# Shaping a nanobody against an FGGY carbohydrate kinase domain

The target was a carbohydrate kinase FGGY N-terminal domain-containing protein from the FCB group of bacteria. The site addressed here was formed largely by loops, which offered exposed backbone alongside aromatic, aliphatic and charged side chains.

Target sequence: MRYALGIDLGTGSTKAVLIDESGDLIGRGQAEYPLYKPHLGWVEQDPEDWWRGLCESARQAIADIDPAQVACVGLSGQINGAVFVDRAGQPLQRVPIWLDHRSQAECNWAEQRAGDLLRERTLMRLGPVNTLAKVLWVKDHATDVYKQSRWMLLPKDWLRYRLTGQIAAEVSDASTTAAFDLHERQWSGEILEALEVNTELFQWSEP

Starting nanobody: EVQLVESGGGLVQAGGSLRLSCVASGISLSGKMMAWYRQPPGNERDWVATIQDGLSAYADSVKGRFTVSRDNAKNTLYLQMNSLEPEDTATYYCWDLHSFIWGQGTLVTVSS

The two are predicted to dock like this:
């Protein structure tokens, strides 16, 4: 008997479901974690809390089976966070998430500099909810973090790295970042260059 | 196949209220990050609200007037719009942030 384990990284908790070959629910798990609000308008999470939540929820979901029978693991979850990591994949700070509003000034600057390009390539106006806005904030206000970073990862993709050891992922969540060209289906070097962002942060195919 | 269908738009006088609905098929909305966007006539799409896990965030222009919510049993996302102003006139879209799918939109026209 083979099972599929689905894990959803939510904002307030991670949830896991275990499904058999017939699609029947066999087990489930959940683990909660906090939000940190160190300043007005800031909302952050600790990516180690996400990892512990994944492990705890998964362990609950598979409690009644042999773990070797899990044939695949699927990840989904919150988007628009920005996880800055060093070459070892270690987070350099707590993660500003989709609830974080610190970056409005950076959105205003980006609108003046590249607003037409952003709308043409992403079909949206850049706002503090978008990942790119957080990248701009870190570039300007957390320069040590920015300079030490090898990659900027989405929350789900950092968890995938923890599971697999690889920073190479589908870009299914990339469309909401405001850094992804919807027509070319790739990160927009043109947007990143216009906004003076290091494009190597978005090059996730590292051995 | 995944579909998102918005409804509930129409003509309303300033100061009035509307509730928009977005019914999903082909996916479950439970636990998903869902958003409302709007496109004013002749302009680009602007973010309105996002919801996940009972937490929500709003654009400054709609804070205190609009409320996003969902009903998992009906697989439906809602936008309650109160104290409507002519500047709220737009086509409103719901968006599943994971699937990159927009619905057809529902037009809201606010007259003075």
């Amino acid at each position: 008997m083979r099972y599929a384990l689905g894990i959803d990284l939510g904002t307030g908790s991670t949830k896991a479901v275990l499904i058999d070959e017939s699609g029947d629910l066999i087990g489930r798990g959940q683990a909660e974690y906090p939000l940190y609000k160190p300043h007005l308008g800031w909302v952050e999470q600790d990516p180690e809390d996400w990892w512990r939540g994944l492990c705890e929820s998964a362990r609950q979901a598979i409690a009644d089976i042999d773990p070797a029978q899990v044939a695949c693991v699927g990840l989904s979850g919150q988007i628009n966070g920005a996880v800055f990591v060093d070459r070892a994949g270690q987070p350099l700070q707590r993660v500003p998430i989709w609830l974080d509003h610190r970056s409005q000034a950076e959105c205003n600057w980006a609108e003046q500099r590249a607003g037409d390009l952003l709308r043409e390539r992403t079909l949206m106006r850049l706002g503090p909810v978008n990942t790119l806005a957080k990248v701009l904030w870190v570039k300007d206000h957390a320069t040590d973090v920015y300079k030490q970073s090898r990659w900027m990862l989405l929350p789900k993709d950092w968890l995938r790295y923890r599971l697999t050891g690889q920073i190479a992922a589908e870009v299914s969540d990339a469309s909401t970042t405001a850094a992804f060209d919807l027509h070319e289906r790739q990160w927009s070097g043109e947007i990143l260059e216009a906004l003076e962002v290091n494009t190597e942060l978005f090059q996730w195919s590292e051995p | 196949e995944v579909q998102l269908v918005e409804s509930g738009g129409g003509l309303v006088q300033a100061g009035g209220s509307l509730r928009l609905s977005c019914v999903a098929s082909g996916i479950s909305l439970s636990g998903k990050m869902m958003a409302w966007y709007r496109q004013p006539p002749g302009n680009e799409r602007d973010w309105v609200a996002t919801i996940q896990d009972g937490l929500s965030a709003y654009a400054d222009s709609v804070k205190g007037r609009f409320t996003v919510s969902r009903d998992n049993a009906k697989n439906t996302l809602y936008l309650q719009m109160n104290s409507l102003e002519p500047e709220d006139t737009a086509t409103y879209y719901c968006w599943d942030l994971h699937s990159f799918i927009w619905g057809q939109g529902t037009l809201v026209t606010v007259s003075s």

All structures were computed rather than measured, as was each verdict on whether an edit strengthened, weakened or preserved binding. Residues are numbered sequentially along each chain, without an antibody numbering scheme.

In the starting model, the binder's CDR1 placed M33 against target Q78, I79 and W98. CDR2 lay along target T11, W98 and L99, CDR3 reached target G77, I79 and T176, and framework D46 paired with target R125. Each round edited the best binder so far, called the parent.

## Round 1. L55->I

Introducing L55->I was predicted to leave binding about the same, and the parent was kept. At this CDR2 position, isoleucine rested against target T11, W98 and L99, just as leucine had. The two side chains share their size and hydrophobicity, and moving the branch point apparently mattered little.

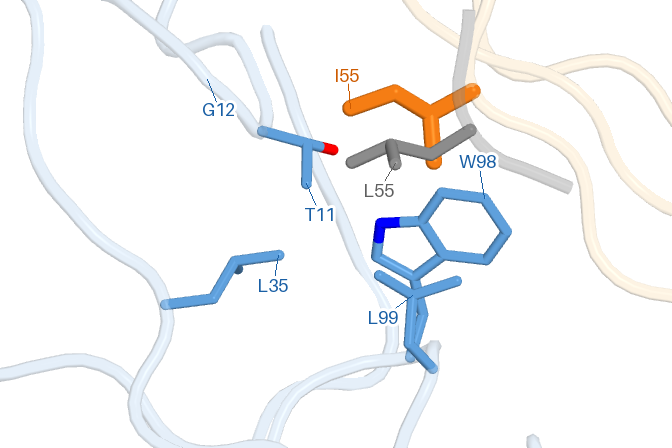
The L55->I edit beside target T11, W98 and L99, with the old side chain gray, the new one orange and target residues blue. In every panel, a dashed line is a polar contact in that particular model; a bond that most other predictions lack is treated as absent in the text.

## Round 2. L55->Y

L55->Y yielded a binder expected to grip the target more firmly, and it became the parent. Tyrosine kept the contacts with target T11, W98 and L99 and also reached G12 and L35. Its longer, flat side chain probably covered surface that leucine had left bare. Nearby, binder Q52 gained contact with target Q78, while binder D53 lost a hydrogen bond to the backbone of target G12.

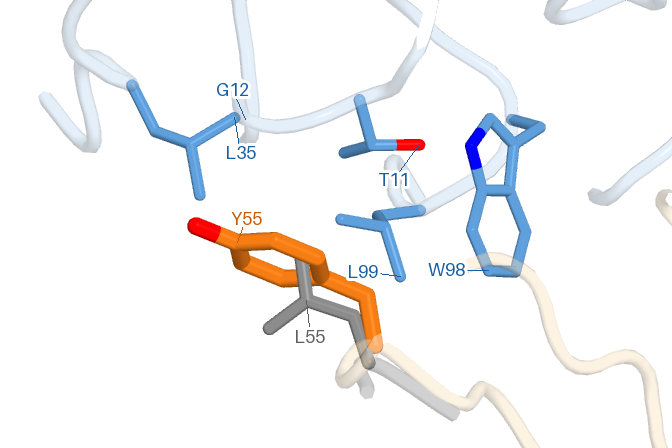
The L55->Y edit among target T11, G12, L35, W98 and L99.

## Round 3. Y55->W

Introduced into the binder, Y55->W gave a lower predicted affinity, so tyrosine stayed. Tryptophan touched the same target residues, although binder Q52 lost its contact with target Q78. The contacts explained little here; the indole may have been too bulky to sit as well as tyrosine's single ring.

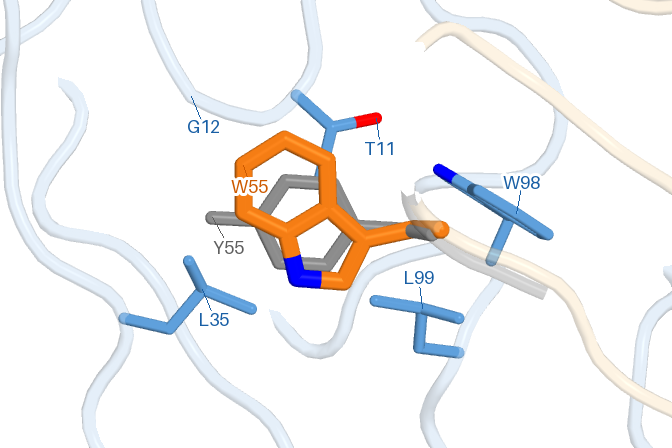
The Y55->W edit among target T11, G12, L35, W98 and L99.

## Round 4. Q52->R

Introducing Q52->R in CDR2 lowered computed binding, and the edit was dropped. Glutamine had hydrogen-bonded to target T11 and lain against Q78 and W98. Arginine kept W98, touched G77 and formed a salt bridge with target D8, but gave up the T11 bond. Among other changes, binder H98 lost its hydrogen bond to the target G77 backbone. The new charge pair seemingly did not repay the disturbance around it.

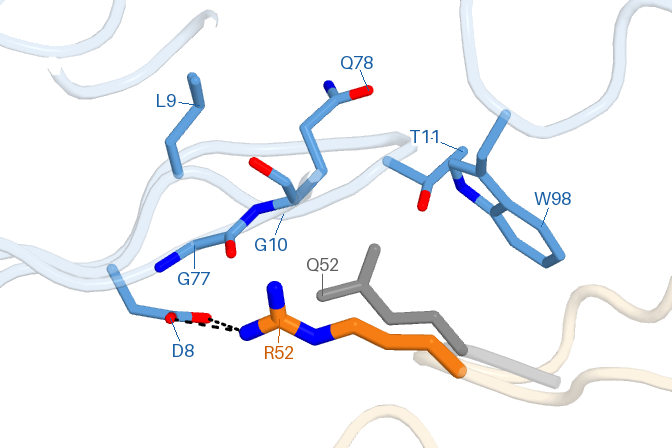
The Q52->R edit near target D8, T11, G77, Q78 and W98.

## Round 5. Y55->R

Y55->R yielded a binder predicted to hold the target far less firmly, and the parent stood. The variant could not be placed reliably, so its contacts were unknown. A flexible, charged side chain was plausibly a poor substitute for a ring lying against hydrophobic target L35, W98 and L99.

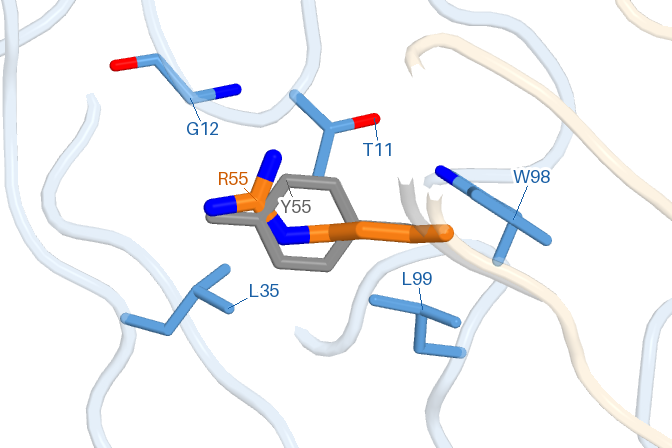
The Y55->R edit with target L35, W98 and L99.

## Round 6. M33->V, I51->L, D53->L and Y55->L

Introduced together, M33->V, I51->L, D53->L and Y55->L severely compromised predicted affinity and were discarded. In the parent, M33 had lain against target Q78, I79 and W98, I51 had grazed W98, D53 had bonded to the T11 backbone, and Y55 had reached from T11 to L35. No dependable bound arrangement emerged for the variant, and the loss could not be assigned to any one edit.

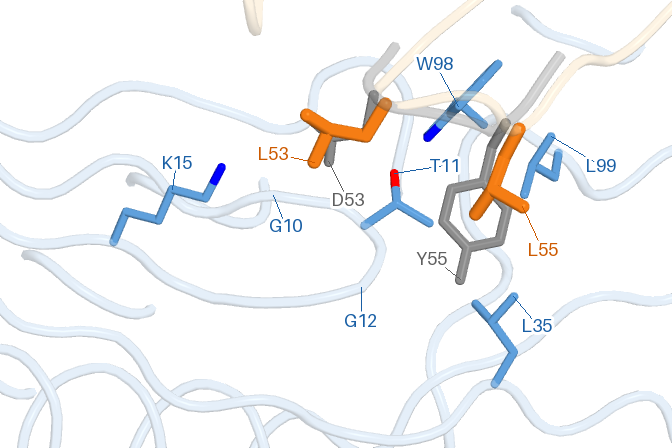
The Y55->L and D53->L edits with target T11, K15, L35 and W98.

## Round 7. D53->P

Introducing D53->P was predicted to weaken binding, so aspartate remained. The hydrogen bond from this CDR2 position to the target T11 backbone disappeared, and proline made no lasting contact in its place. Proline has no polar side-chain group and restricts backbone geometry, and either property could have contributed.

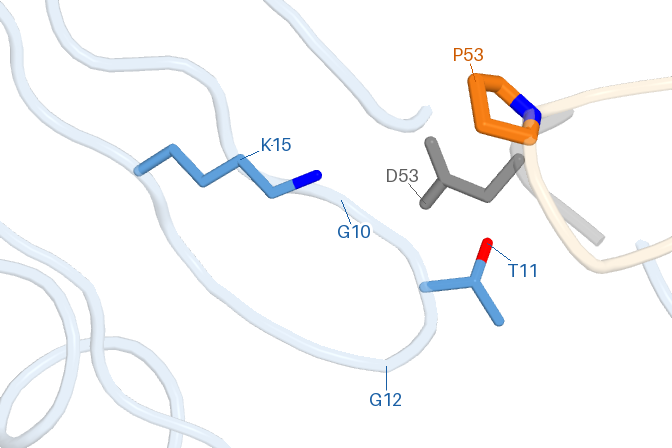
The D53->P edit beside target G10, T11, G12 and K15.

## Round 8. D53->Q

D53->Q yielded a binder expected to grip about as firmly as the parent, which was retained. Glutamine touched target G10 and hydrogen-bonded to the backbone of T11, G12 and S13, whereas aspartate had bonded to that of T11. The wider network brought no clear advantage, perhaps because ordering a longer side chain and displacing water offset it.

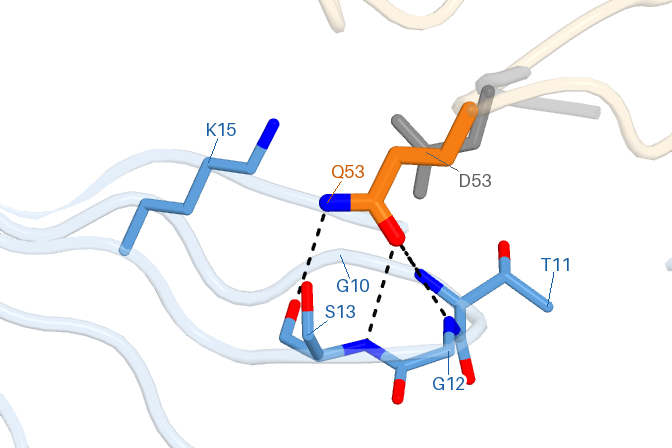
The D53->Q edit beside target G10, T11, G12 and S13.

## Round 9. Y55->N

Introduced into the binder, Y55->N gave a much poorer computed affinity and was rejected. Asparagine still met target T11, W98 and L99 but fell short of G12 and L35. Leucine had also lacked that reach, so the size of the loss suggested an added cost for placing a small polar amide against hydrophobic surface.

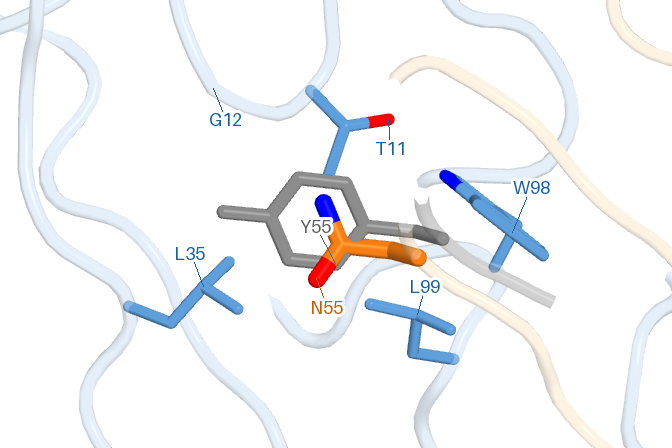
The Y55->N edit among target T11, G12, L35, W98 and L99.

## Round 10. L97->V

Introducing L97->V in CDR3 reduced predicted binding, and leucine was kept. Leucine had spanned target I79 and T176, while the shorter valine touched only I79. Losing T176 was the likely cause, even though binder D53 regained its hydrogen bond to the target G12 backbone.

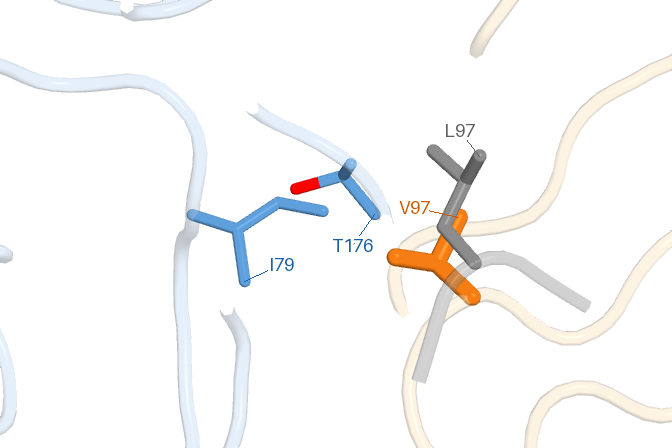
The L97->V edit beside target I79 and T176.

## Round 11. M33->F

M33->F yielded a binder with a firmer modelled grip, and it became the parent. Phenylalanine met the same target residues as methionine, namely Q78, I79 and W98, so the gain may have come from a rigid ring fitting this patch more closely. The hydrogen bond to the target T11 backbone passed from binder D53 to binder Q52, and binder W95 lost contact with target M124.

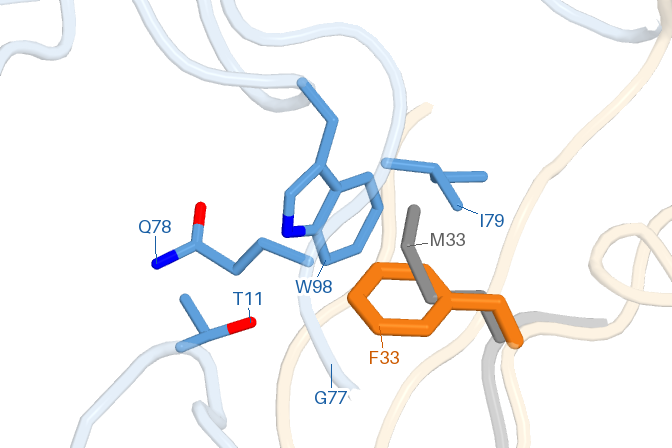
The M33->F edit beside target Q78, I79 and W98.

## Round 12. I51->Y, Q52->L, Y55->D and Y58->R

Introduced into CDR2, I51->Y, Q52->L, Y55->D and Y58->R gave a far lower predicted affinity, and none was kept. The variant's position on the target was uncertain. Binder I51 and Y58 had only brushed target W98 and H101, respectively. Removing Q52's hydrogen bonds to target T11 and replacing the Y55 ring with a charge were therefore plausible causes, although neither was tested alone.

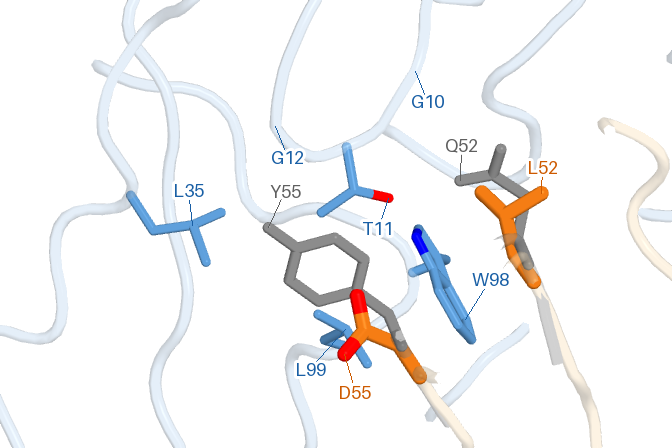
The Y55->D and Q52->L edits with target T11, L35, W98 and L99.

## Round 13. D53->L, Y55->R, Y58->K and F100->W

Introducing D53->L, Y55->R, Y58->K and F100->W was predicted to lower binding sharply, leaving the parent unchanged. In that parent, D53 formed a salt bridge with target K15, and F100 lay against target M124, S175 and L182. No trustworthy complex was obtained for the variant. Y55->R had been very damaging alone and might have sufficed, but the other edits' effects remained unresolved.

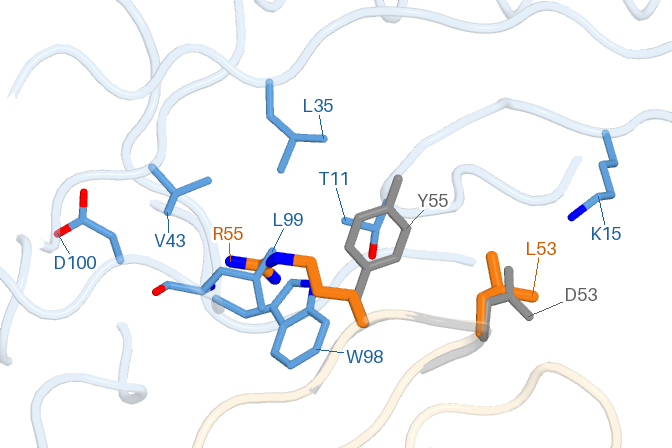
The Y55->R and D53->L edits, with the variant laid onto the earlier design's pose, near target T11, K15, W98 and L99.

## Round 14. F33->K

F33->K yielded a binder expected to grip far less firmly, so phenylalanine stayed. Lysine retained target Q78 and I79 and hydrogen-bonded to the G77 backbone, but lost W98. Binder D53 also lost its salt bridge with target K15 and sat near the like charge of target D8. The new bond probably could not compensate for these changes and for bringing a charge into a largely nonpolar patch.

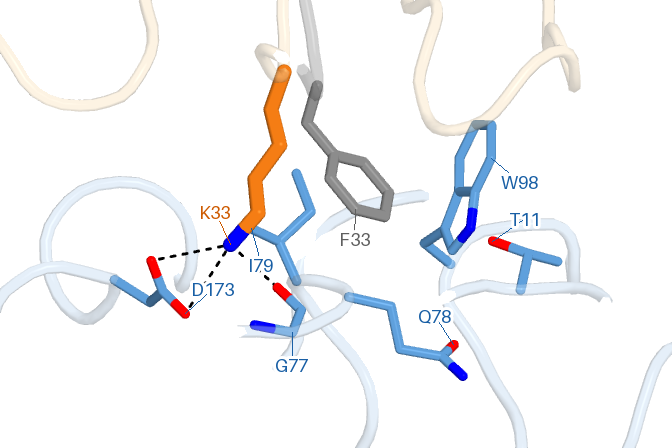
The F33->K edit beside target G77, Q78, I79 and W98.

## Round 15. L97->M, H98->N, S99->G and F100->G

Introduced into CDR3, L97->M, H98->N, S99->G and F100->G improved predicted affinity, and all passed into the new parent. Methionine preserved the contacts with target I79 and T176. Where histidine had hydrogen-bonded to target D173, asparagine bonded to the target G77 backbone and, through its own backbone, to target S172.

Both glycines only skimmed target S172; serine had made no stable contact, but phenylalanine's packing against target M124, S175 and L182 was lost. Binder F33 and W95 gained contact with target G77 and T176, respectively. A slimmer, more flexible loop may have settled better, though no single edit could be credited.

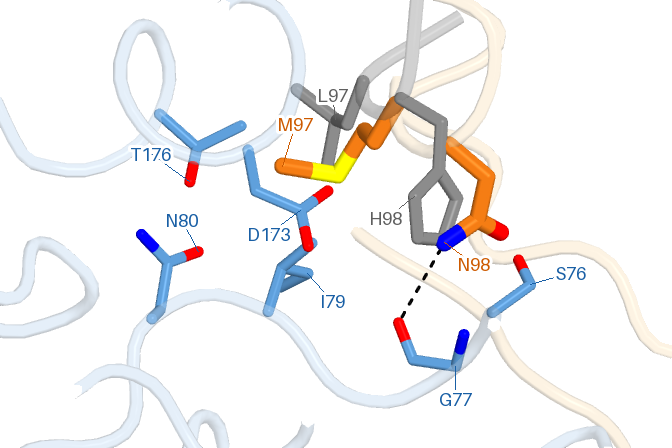
The H98->N and L97->M edits near target G77, I79, D173 and T176.

## Round 16. F33->L, T50->V, Y55->D and S56->T

Introducing F33->L, T50->V, Y55->D and S56->T greatly reduced computed binding, and the set was discarded. Each replaced residue had adjoined target W98, although S56 did so only marginally. The variant could not be positioned with confidence. Losing both aromatic rings around target W98 while adding a carboxylate was a reasonable but unproven explanation.

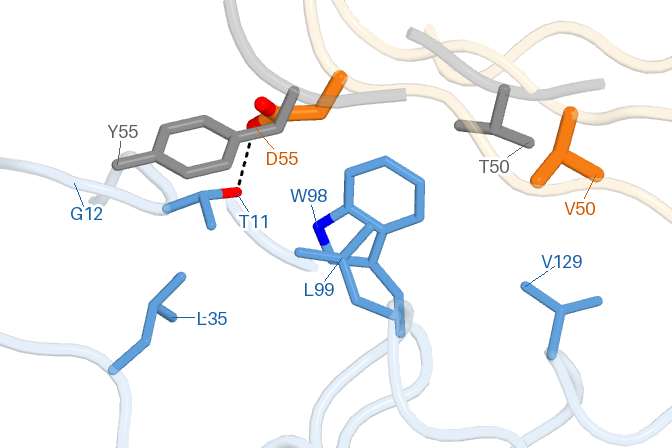
The Y55->D and T50->V edits with target L35, W98, L99 and V129.

## Round 17. N98->L

N98->L yielded a binder predicted to hold less firmly, and asparagine was retained. Leucine lay against target I79 and D173, but the hydrogen bonds to G77 and S172 were gone, as was binder F33's contact with target G77. Because the two side chains are similar in size, the result pointed to a preference for polar chemistry here.

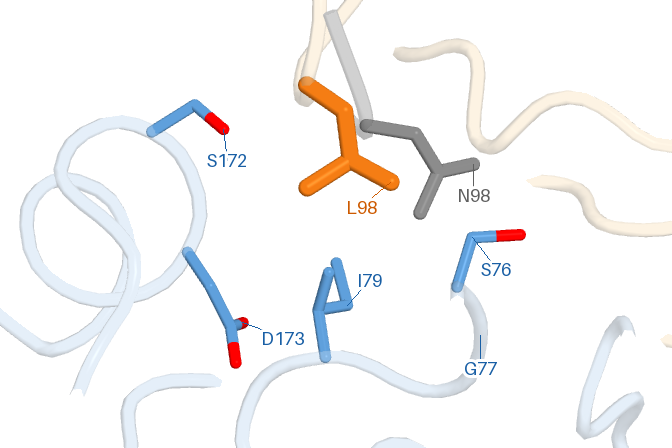
The N98->L edit beside target G77, I79, S172 and D173.

## Round 18. Y55->L

Introduced into the binder, Y55->L lowered the expected affinity, and the parent stood. Leucine touched target T11 and W98 but left G12, L35 and L99, and binder N98 lost its bond to target S172. This reversal of round 2 suggested that tyrosine's reach still mattered after CDR1 and CDR3 had changed.

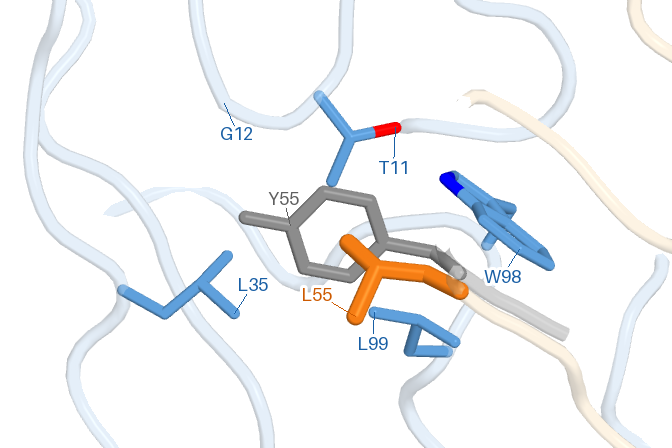
The Y55->L edit among target T11, G12, L35, W98 and L99.

## The final design

The best design arose in round 15 and carried M33->F, L55->Y, L97->M, H98->N, S99->G and F100->G. It was predicted to bind far better than the starting nanobody, and its interface was modelled with confidence.

Final sequence: EVQLVESGGGLVQAGGSLRLSCVASGISLSGKFMAWYRQPPGNERDWVATIQDGYSAYADSVKGRFTVSRDNAKNTLYLQMNSLEPEDTATYYCWDMNGGIWGQGTLVTVSS

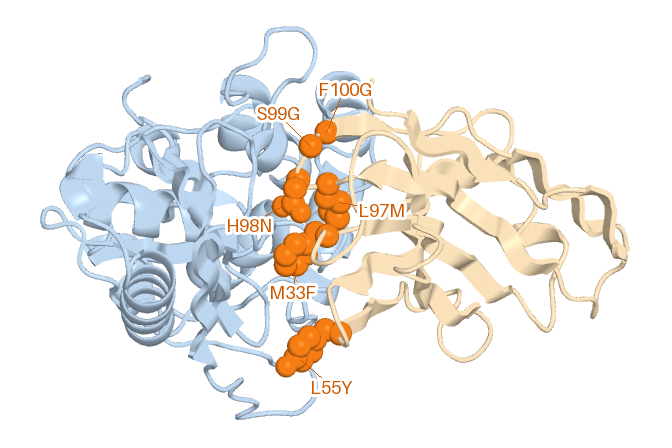
The whole final complex, with the target pale blue, the binder pale orange and side chains that differ from the start as orange spheres.

## What the target wants from a binder

The predictions favored aromatic side chains around target W98: phenylalanine at binder position 33 and tyrosine at 55, where it also reached target G12 and L35. At 55, leucine and tryptophan were both poorer than tyrosine. The single edits most clearly to be avoided were lysine at 33 and arginine or asparagine at 55.

Beside the target's exposed loop backbone, the predictions favored polar partners: binder Q52 for target T11, and binder N98 for target G77 and S172. Binder position 53 accepted aspartate, which paired with target K15 in the final model, or glutamine. Arginine at 52, proline at 53 and leucine at 98 were unfavorable.

In CDR3, the favored designs had a hydrophobic residue at 97 long enough to span target I79 and T176, which valine was not, while glycines at 99 and 100 were accepted as part of a combined edit. Binder E44, R45, D46, W47, T50 and W95 completed the interface, but none was edited alone, so their preferences remained open.